User: The target is a GGDEF domain-containing protein from Photobacterium.

Target sequence: MKKKWLKQRDFNLLIIDIDHFKKINDSYGHEVGDDVIRHVAQRINNSIRAKDVAVRWGGEEFIITFADMTSSQLHIKAKQICHSIASAPILNLSITVSIGGISATDIDFNDAYKAADKALYVSKNHGRNQYTIAEKPKK

Starting minibinder: SGKRKVIFLEFPEKTPEHERYKMEAGGDIINEVDDYLEENPNATDDEIIDEIIEIAEEVADEYRKKYGPLKLSFMEAN

Backbone model:
């Protein structure tokens, strides 16, 4: 496992953040907030293949990587996830997510994450409940 | 099979060091899964899901030995 996180490869990565999650906790308590996270995770899980890796690693933030996917397919996937969460209530609440992503070649995980995180910031600043994908051409 | 798992990585404290270690552990899981998929192009969905779980557990164990407590869990599909 030595230094595998430094390996450069093709990355199709999304970062997903639940919009206004602090307000959910403040209004309904942490038990409801935890249930919202679990339902969002279920909708993500239902939107990905076995070979796609999804990780929740901070309160309301999820990361997904997709194998064997084009940039156009990543855009479609991001739009699909955003719509899936917005289109039906979770615990009778109107929940949305903001998504940032990157589709690039010859990039390591840390740099891919930074680009996706910057794209996530754009989604939040443009009104939330949307996605933004940073792209880099292949060599 | 029909089960998929979202990996939950949780730390008892949110320090800058733990955020860095989270990034390293997450990157290791993702890259190990990519290596597995390259080496096993005919793996079934069940085999892939099982290997992702095994990789995540191995990385979490390495992290715990080096950096301290880390909670790992998995969300099953409905």
């Amino acid at each position: 496992m030595k230094k595998k996180w430094l390996k450069q490869r093709d990355f199709n990565l999304l970062i997903i953040d639940i919009d206004h999650f602090k307000k959910i906790n403040d209004s309904y308590g942490h038990e409801v907030g935890d249930d919202v996270i679990r339902h969002v995770a279920q909708r993500i899980n239902n939107s990905i293949r076995a070979k796609d890796v999804a990780v929740r690693w901070g309160g309301e933030e999820f990361i997904i990587t997709f194998a064997d996917m084009t940039s156009s397919q990543l855009h479609i996937k991001a739009k699909q996830i955003c719509h899936s969460i917005a289109s039906a209530p979770i615990l009778n609440l109107s929940i949305t997510v903001s998504i940032g992503g990157i589709s690039a070649t010859d990039i390591d995980f840390n740099d891919a994450y930074k680009a996706a995180d910057k794209a996530l910031y754009v989604s939040k600043n443009h009104g939330r409940n949307q996605y933004t994908i940073a792209e880099k051409p292949k060599k | 099979s029909g089960k998929r798992k979202v990996i939950f990585l949780e730390f008892p404290e949110k320090t800058p060091e733990h955020e860095r270690y989270k990034m390293e552990a997450g990157g290791d899981i993702i890259n190990e899964v990519d290596d597995y998929l390259e080496e096993n192009p005919n793996a079934t969905d069940d085999e892939i899901i099982d290997e992702i779980i095994e990789i995540a557990e191995e990385v979490a164990d390495e992290y715990r030995k080096k950096y301290g407590p880390l909670k790992l869990s998995f969300m099953e599909a409905n």

Structures and mutation effects are computed rather than measured, with effects inferred from a prediction model's scoring of the interface.

What does the binder mutation N31E do?

Advisor: N31, in the first helix, hydrogen-bonds to target R9. Predicted affinity is essentially unchanged. Glutamate forms a salt bridge with R9, perhaps offset by contacts lost elsewhere.

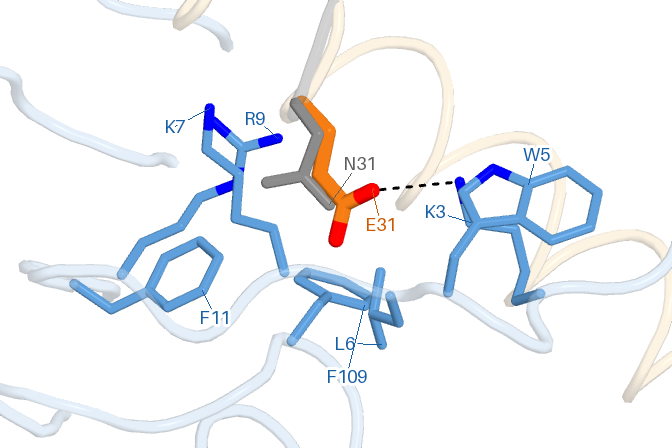
N31E beside target R9, with the old side chain gray, the new one orange and target residues blue. These views use one predicted model apiece and draw its polar contacts as dashes; some don't hold up in repeat predictions, and the text doesn't count them.

User: What about V6L/D34E?

Advisor: V6, in the first strand, sits against target A41, N45, A54 and F62, while D34, in the first helix, pairs with target R9. The candidate ties by the score. Leucine keeps the nonpolar contacts, and glutamate touches R9 without the salt bridge.

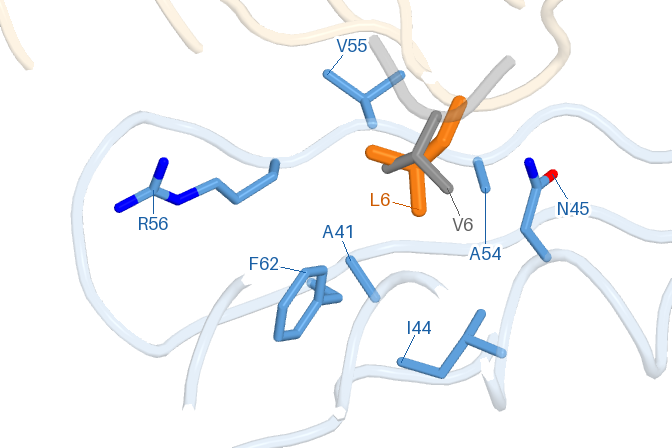
V6L among target A41, A54 and F62.

User: And E62V?

Advisor: E62, in the second helix, has no stable target contact. Expected affinity stays level. Valine finds no partner either, which probably explains why.

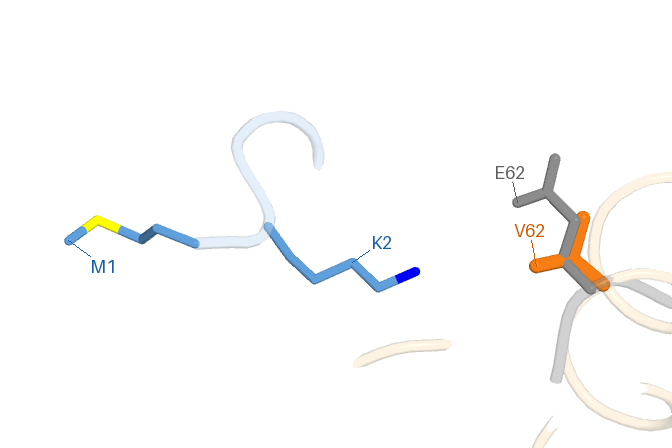
E62V with target M1 and K2.

User: How does I52M fare?

Advisor: I52, also in the second helix, grazes target A50, D52 and V53. The candidate is predicted to bind about as tightly. Methionine, similarly hydrophobic, stays just as peripheral.

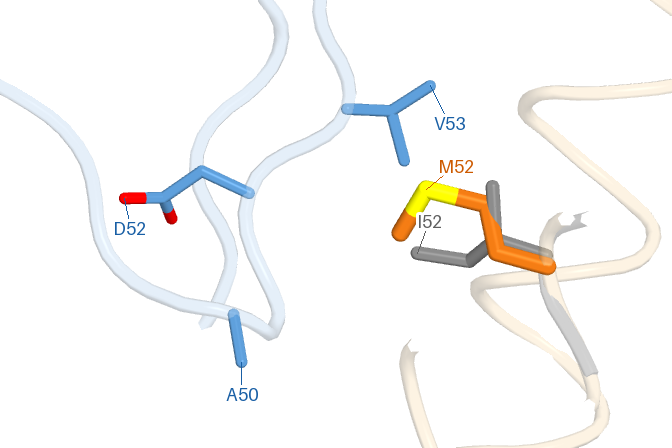
I52M near target A50, D52 and V53.

User: What happens with N31W?

Advisor: This replaces the asparagine bonded to target R9, and predicted affinity is lower. Tryptophan lies against target K4, W5, K7 and R9 and bonds to K4's backbone, but binder K22 loses target W57 and binder M23 loses target F109. The bulky ring may unseat the helix.

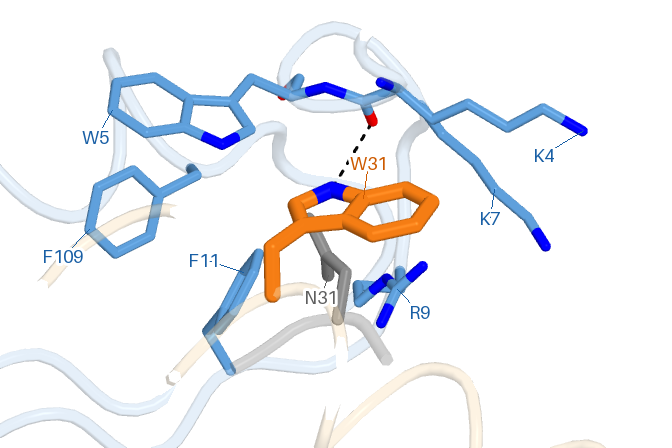
N31W among target K4, W5, K7 and R9.

User: And K14R?

Advisor: K14, in a loop, only brushes target G59. The score hardly moves. Arginine preserves the charge and makes no lasting contact, suggesting this position contributes little.

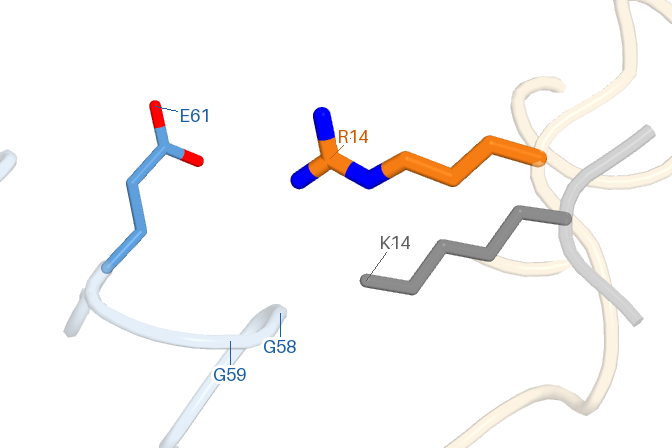
K14R with target G58, G59 and E61.

User: What does V6F do?

Advisor: V6 occupies the patch around target A41, A54 and F62. Predicted affinity is about the same. Phenylalanine also reaches target I44, V55 and R56 but leaves N45, and binder F8 loses target A41. The patch seems to accept extra bulk without rewarding it.

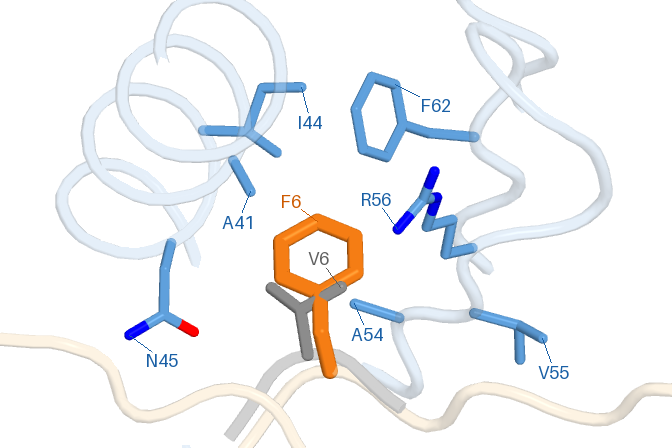
V6F among target A41, I44, A54 and F62.

User: How about N31D?

Advisor: The original amide hydrogen-bonds to target R9. No real change in affinity is expected. Aspartate forms a salt bridge there, as glutamate does, so a charge apparently offers no net advantage over the neutral bond.

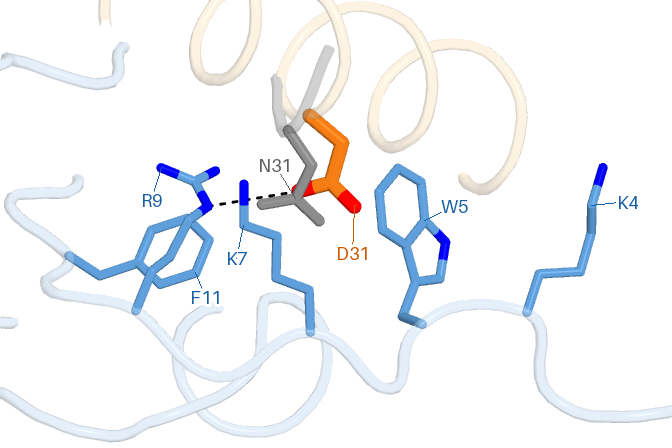
N31D beside target K7 and R9.

User: And V33L?

Advisor: V33, in the first helix, rests on target V53. This candidate is predicted to bind more weakly. Leucine still meets V53, but binder F8 and L9 lose target A41 and V55, and binder N31 loses its bond to target R9. The longer side chain may wedge the surfaces apart.

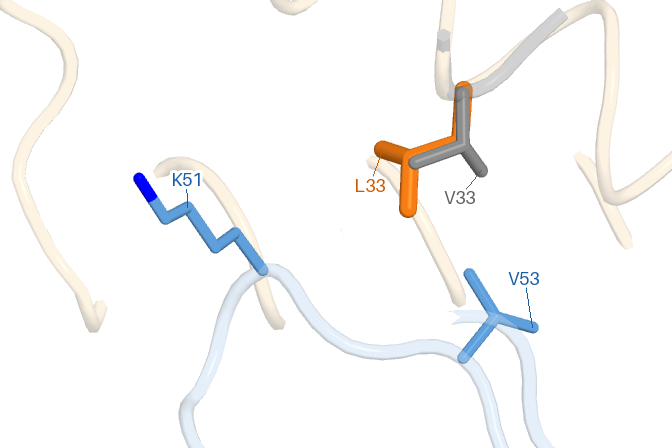
V33L beside target K51 and V53.

User: What about E62F?

Advisor: E62 lacks a consistent partner on the target. By the score, the candidate is level with the template, still the starting design. Phenylalanine reaches target M1, but a possibly mobile chain end may offer little grip.

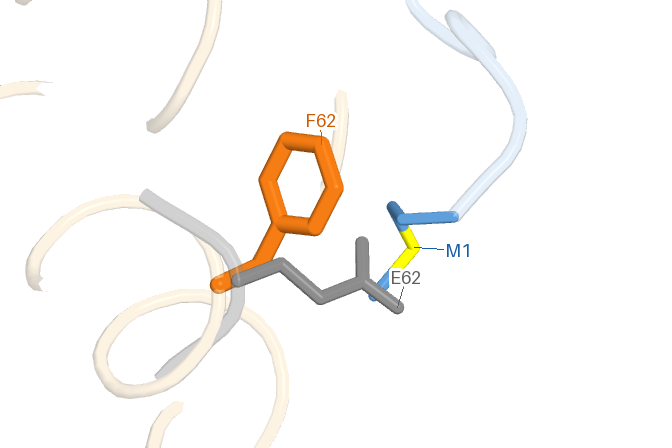
E62F with target M1.

User: What does D28K do?

Advisor: D28, in the first helix, touches target W5 and bonds to its backbone. Predicted affinity holds steady. Lysine merely skims W5, which suggests those contacts are dispensable.

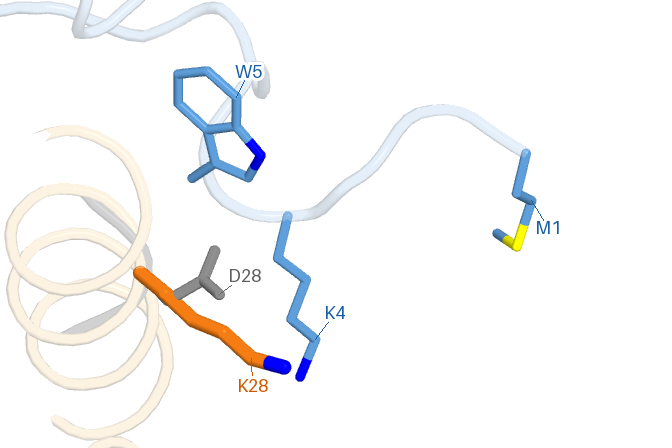
D28K near target K4 and W5.

User: And E58Q?

Advisor: E58, in the second helix, makes no persistent target contact. Expected affinity is similar. Glutamine makes none either, so the lost charge probably matters little.

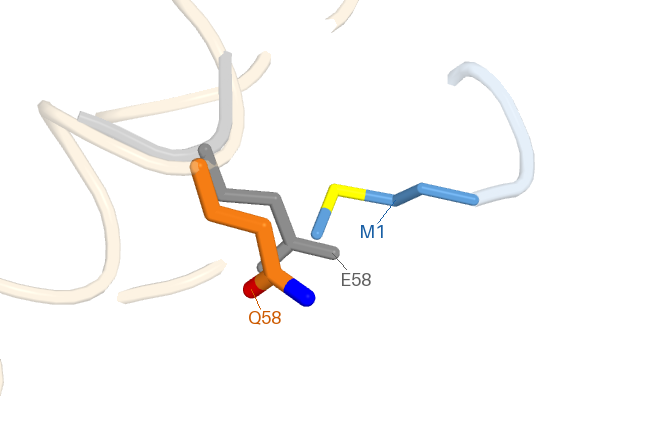
E58Q with target M1.

User: How does K5V fare?

Advisor: K5, in the first strand, lightly touches target N45 and A54. The mutation is expected to enhance affinity, and this candidate becomes the template. Valine's backbone bonds to target N45, as does that of binder M75, while binder R4 bonds to target N46. Beta-branched residues favor strands, so valine may steady this one against the target.

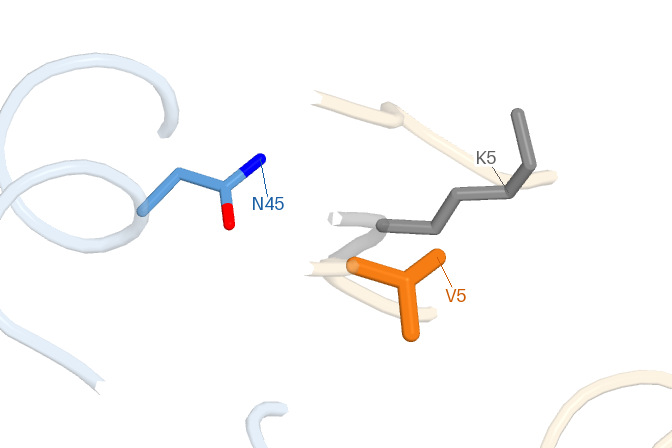
K5V beside target N45.

User: What about K3F/V6L on that template?

Advisor: K3, in the loop before the first strand, grazes target R49 and A50, and V6 contacts target N45, A54 and F62. Predicted affinity is far lower. Phenylalanine only brushes A50, leucine trades N45 for target V55, and the bonds from binder R4 to target N46 and binder V5 to target N45 vanish. Since V6L is tolerated alongside D34E, K3F is the likelier cause, though it is not isolated.

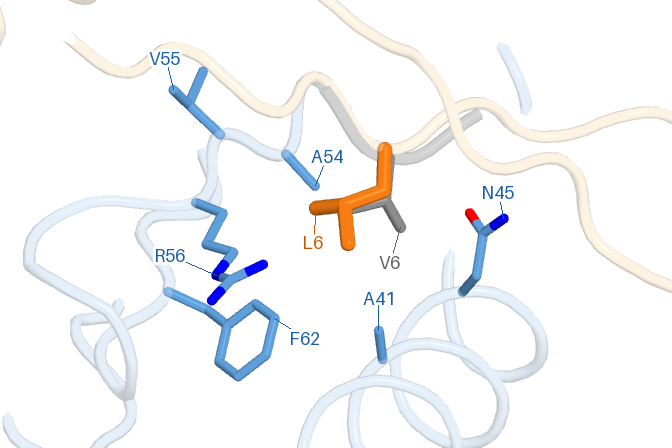
V6L among target N45, A54, V55 and F62.

User: And K3M alone?

Advisor: The lysine lies at the fringe of target R49 and A50. This candidate is inferior by the score. Methionine scarcely reaches A50 and nothing shifts elsewhere, so the contacts do not explain the drop.

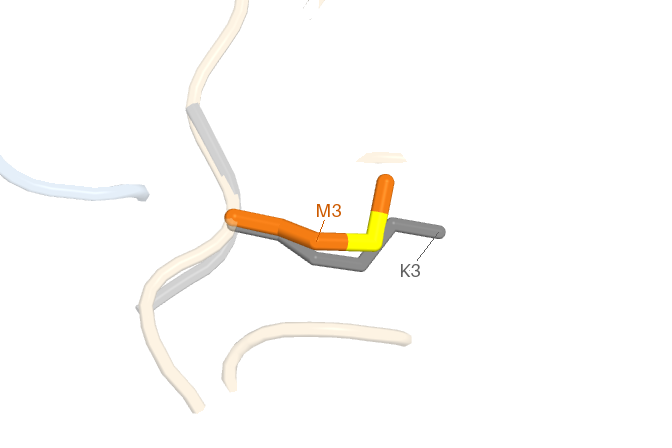
K3M, with no target residue close enough to draw.

User: What happens with K3W?

Advisor: The same lysine, with its faint contacts to target R49 and A50, is replaced. The candidate is predicted to bind much more weakly. Tryptophan hardly engages A50, binder R4 swaps its bond to target N46 for one to target I48's backbone, and binder E32 and M75 lose polar links to target K4 and N45. This loop position seems ill suited to hydrophobic groups, perhaps because nothing buries them.

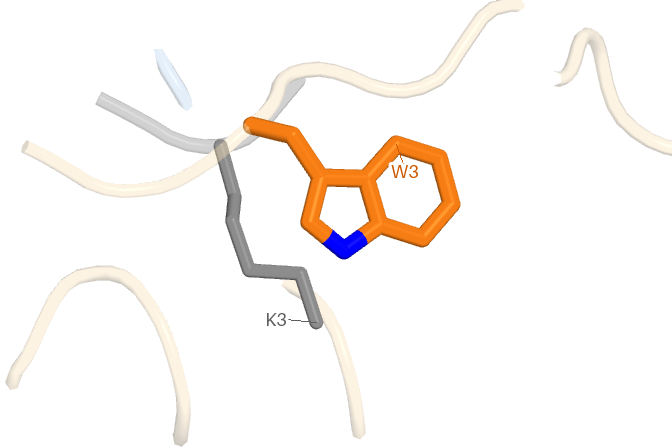
K3W, with no target residue in drawing range.

User: How about K22E?

Advisor: K22, in the first helix, leans on target W57 and bonds to its backbone. Predicted affinity is higher, and K22E joins K5V in the template. Glutamate bonds to the backbone of target G58 instead, while binder L9 regains target V55 and binder E10 pairs with target R56. A carboxylate can accept a backbone amide's hydrogen bond and may suit the vicinity of R56 better than lysine.

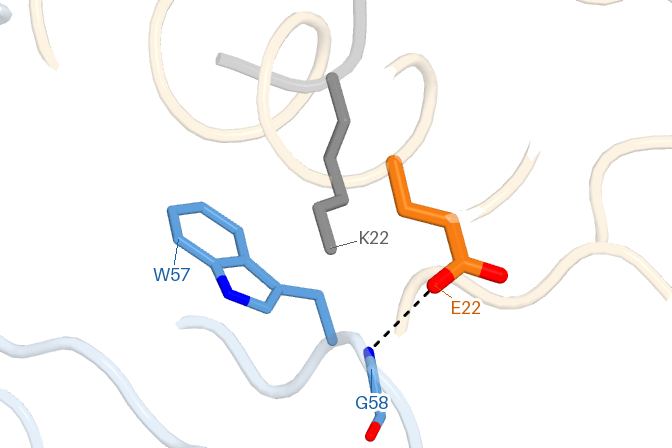
K22E beside target W57 and G58.

User: And V6L/D34S?

Advisor: V6 meets target N45, A54 and F62, and D34 forms a salt bridge with target R9. The score shows no clear difference, so the template stays. Leucine exchanges N45 for target A41 and I44. Serine touches R9 without a charge, but binder E38 takes up the bridge, possibly compensating.

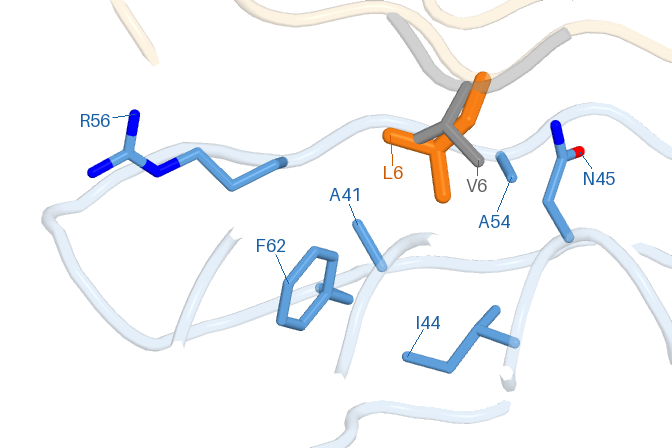
V6L among target A41, I44, A54 and F62.

User: What does K3R/M23F do?

Advisor: K3 just skims target A50, and M23, in the first helix, lies against target W57 and Y113. The candidate is predicted to bind more tightly and becomes the template. Arginine makes a backbone-to-backbone bond with A50, and phenylalanine contacts target W5, W57, F109 and Y113. The ring plausibly fills this aromatic cluster while arginine keeps the loop charged, but neither mutation can be credited alone.

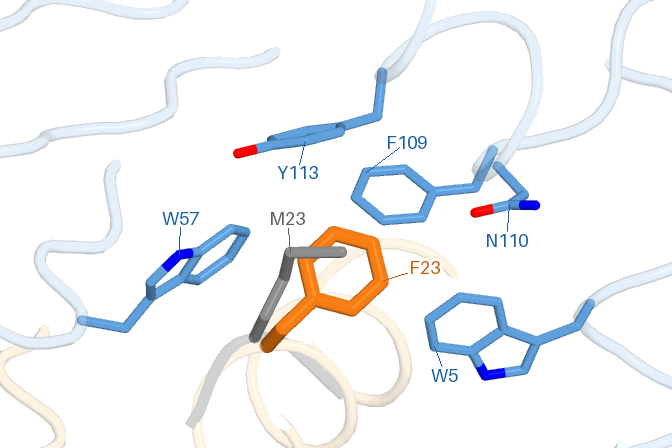
M23F among target W5, W57, F109 and Y113.

User: Which design ranks highest overall?

Advisor: K3R/K5V/K22E/M23F is far superior to the start by the score, and its interface is predicted with confidence.

Its sequence: SGRRVVIFLEFPEKTPEHERYEFEAGGDIINEVDDYLEENPNATDDEIIDEIIEIAEEVADEYRKKYGPLKLSFMEAN

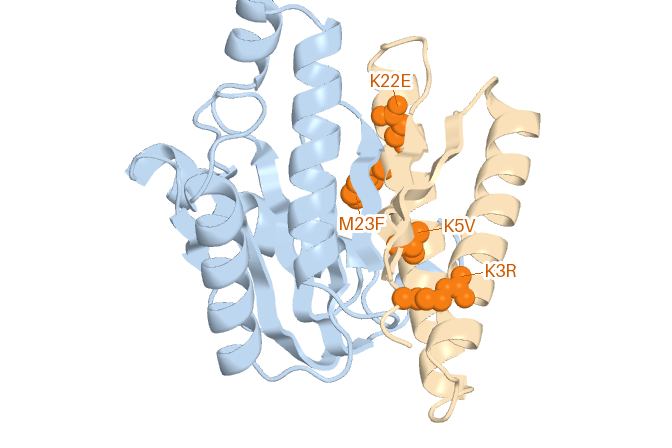
The final complex, with the target pale blue, the binder pale orange and mutated side chains as orange spheres.

User: What does this target want from a binder?

Advisor: The predictions favor a strand paired with the target's own, through backbone bonds from binder I7 and L9 to target A54 and R56. They prefer strand-forming valine to lysine at binder position 5, and accept hydrophobic residues of several sizes at 6, facing target F62.

Along the binder's first helix, they favor glutamate at 22 near target G58 and compact valine at 33 against target V53, with binder I30 covering target F11 and F109. The top design also pairs phenylalanine at 23, in the target's aromatic cluster, with arginine at 3. Polar or acidic residues at binder positions 31, 34, 35 and 38 face the target's basic K4, K7 and R9, though single salt bridges appear replaceable.

The predictions argue against hydrophobic residues at binder position 3, tryptophan at 31 and leucine at 33, and are indifferent to the changes tried at 14, 28, 52, 58 and 62.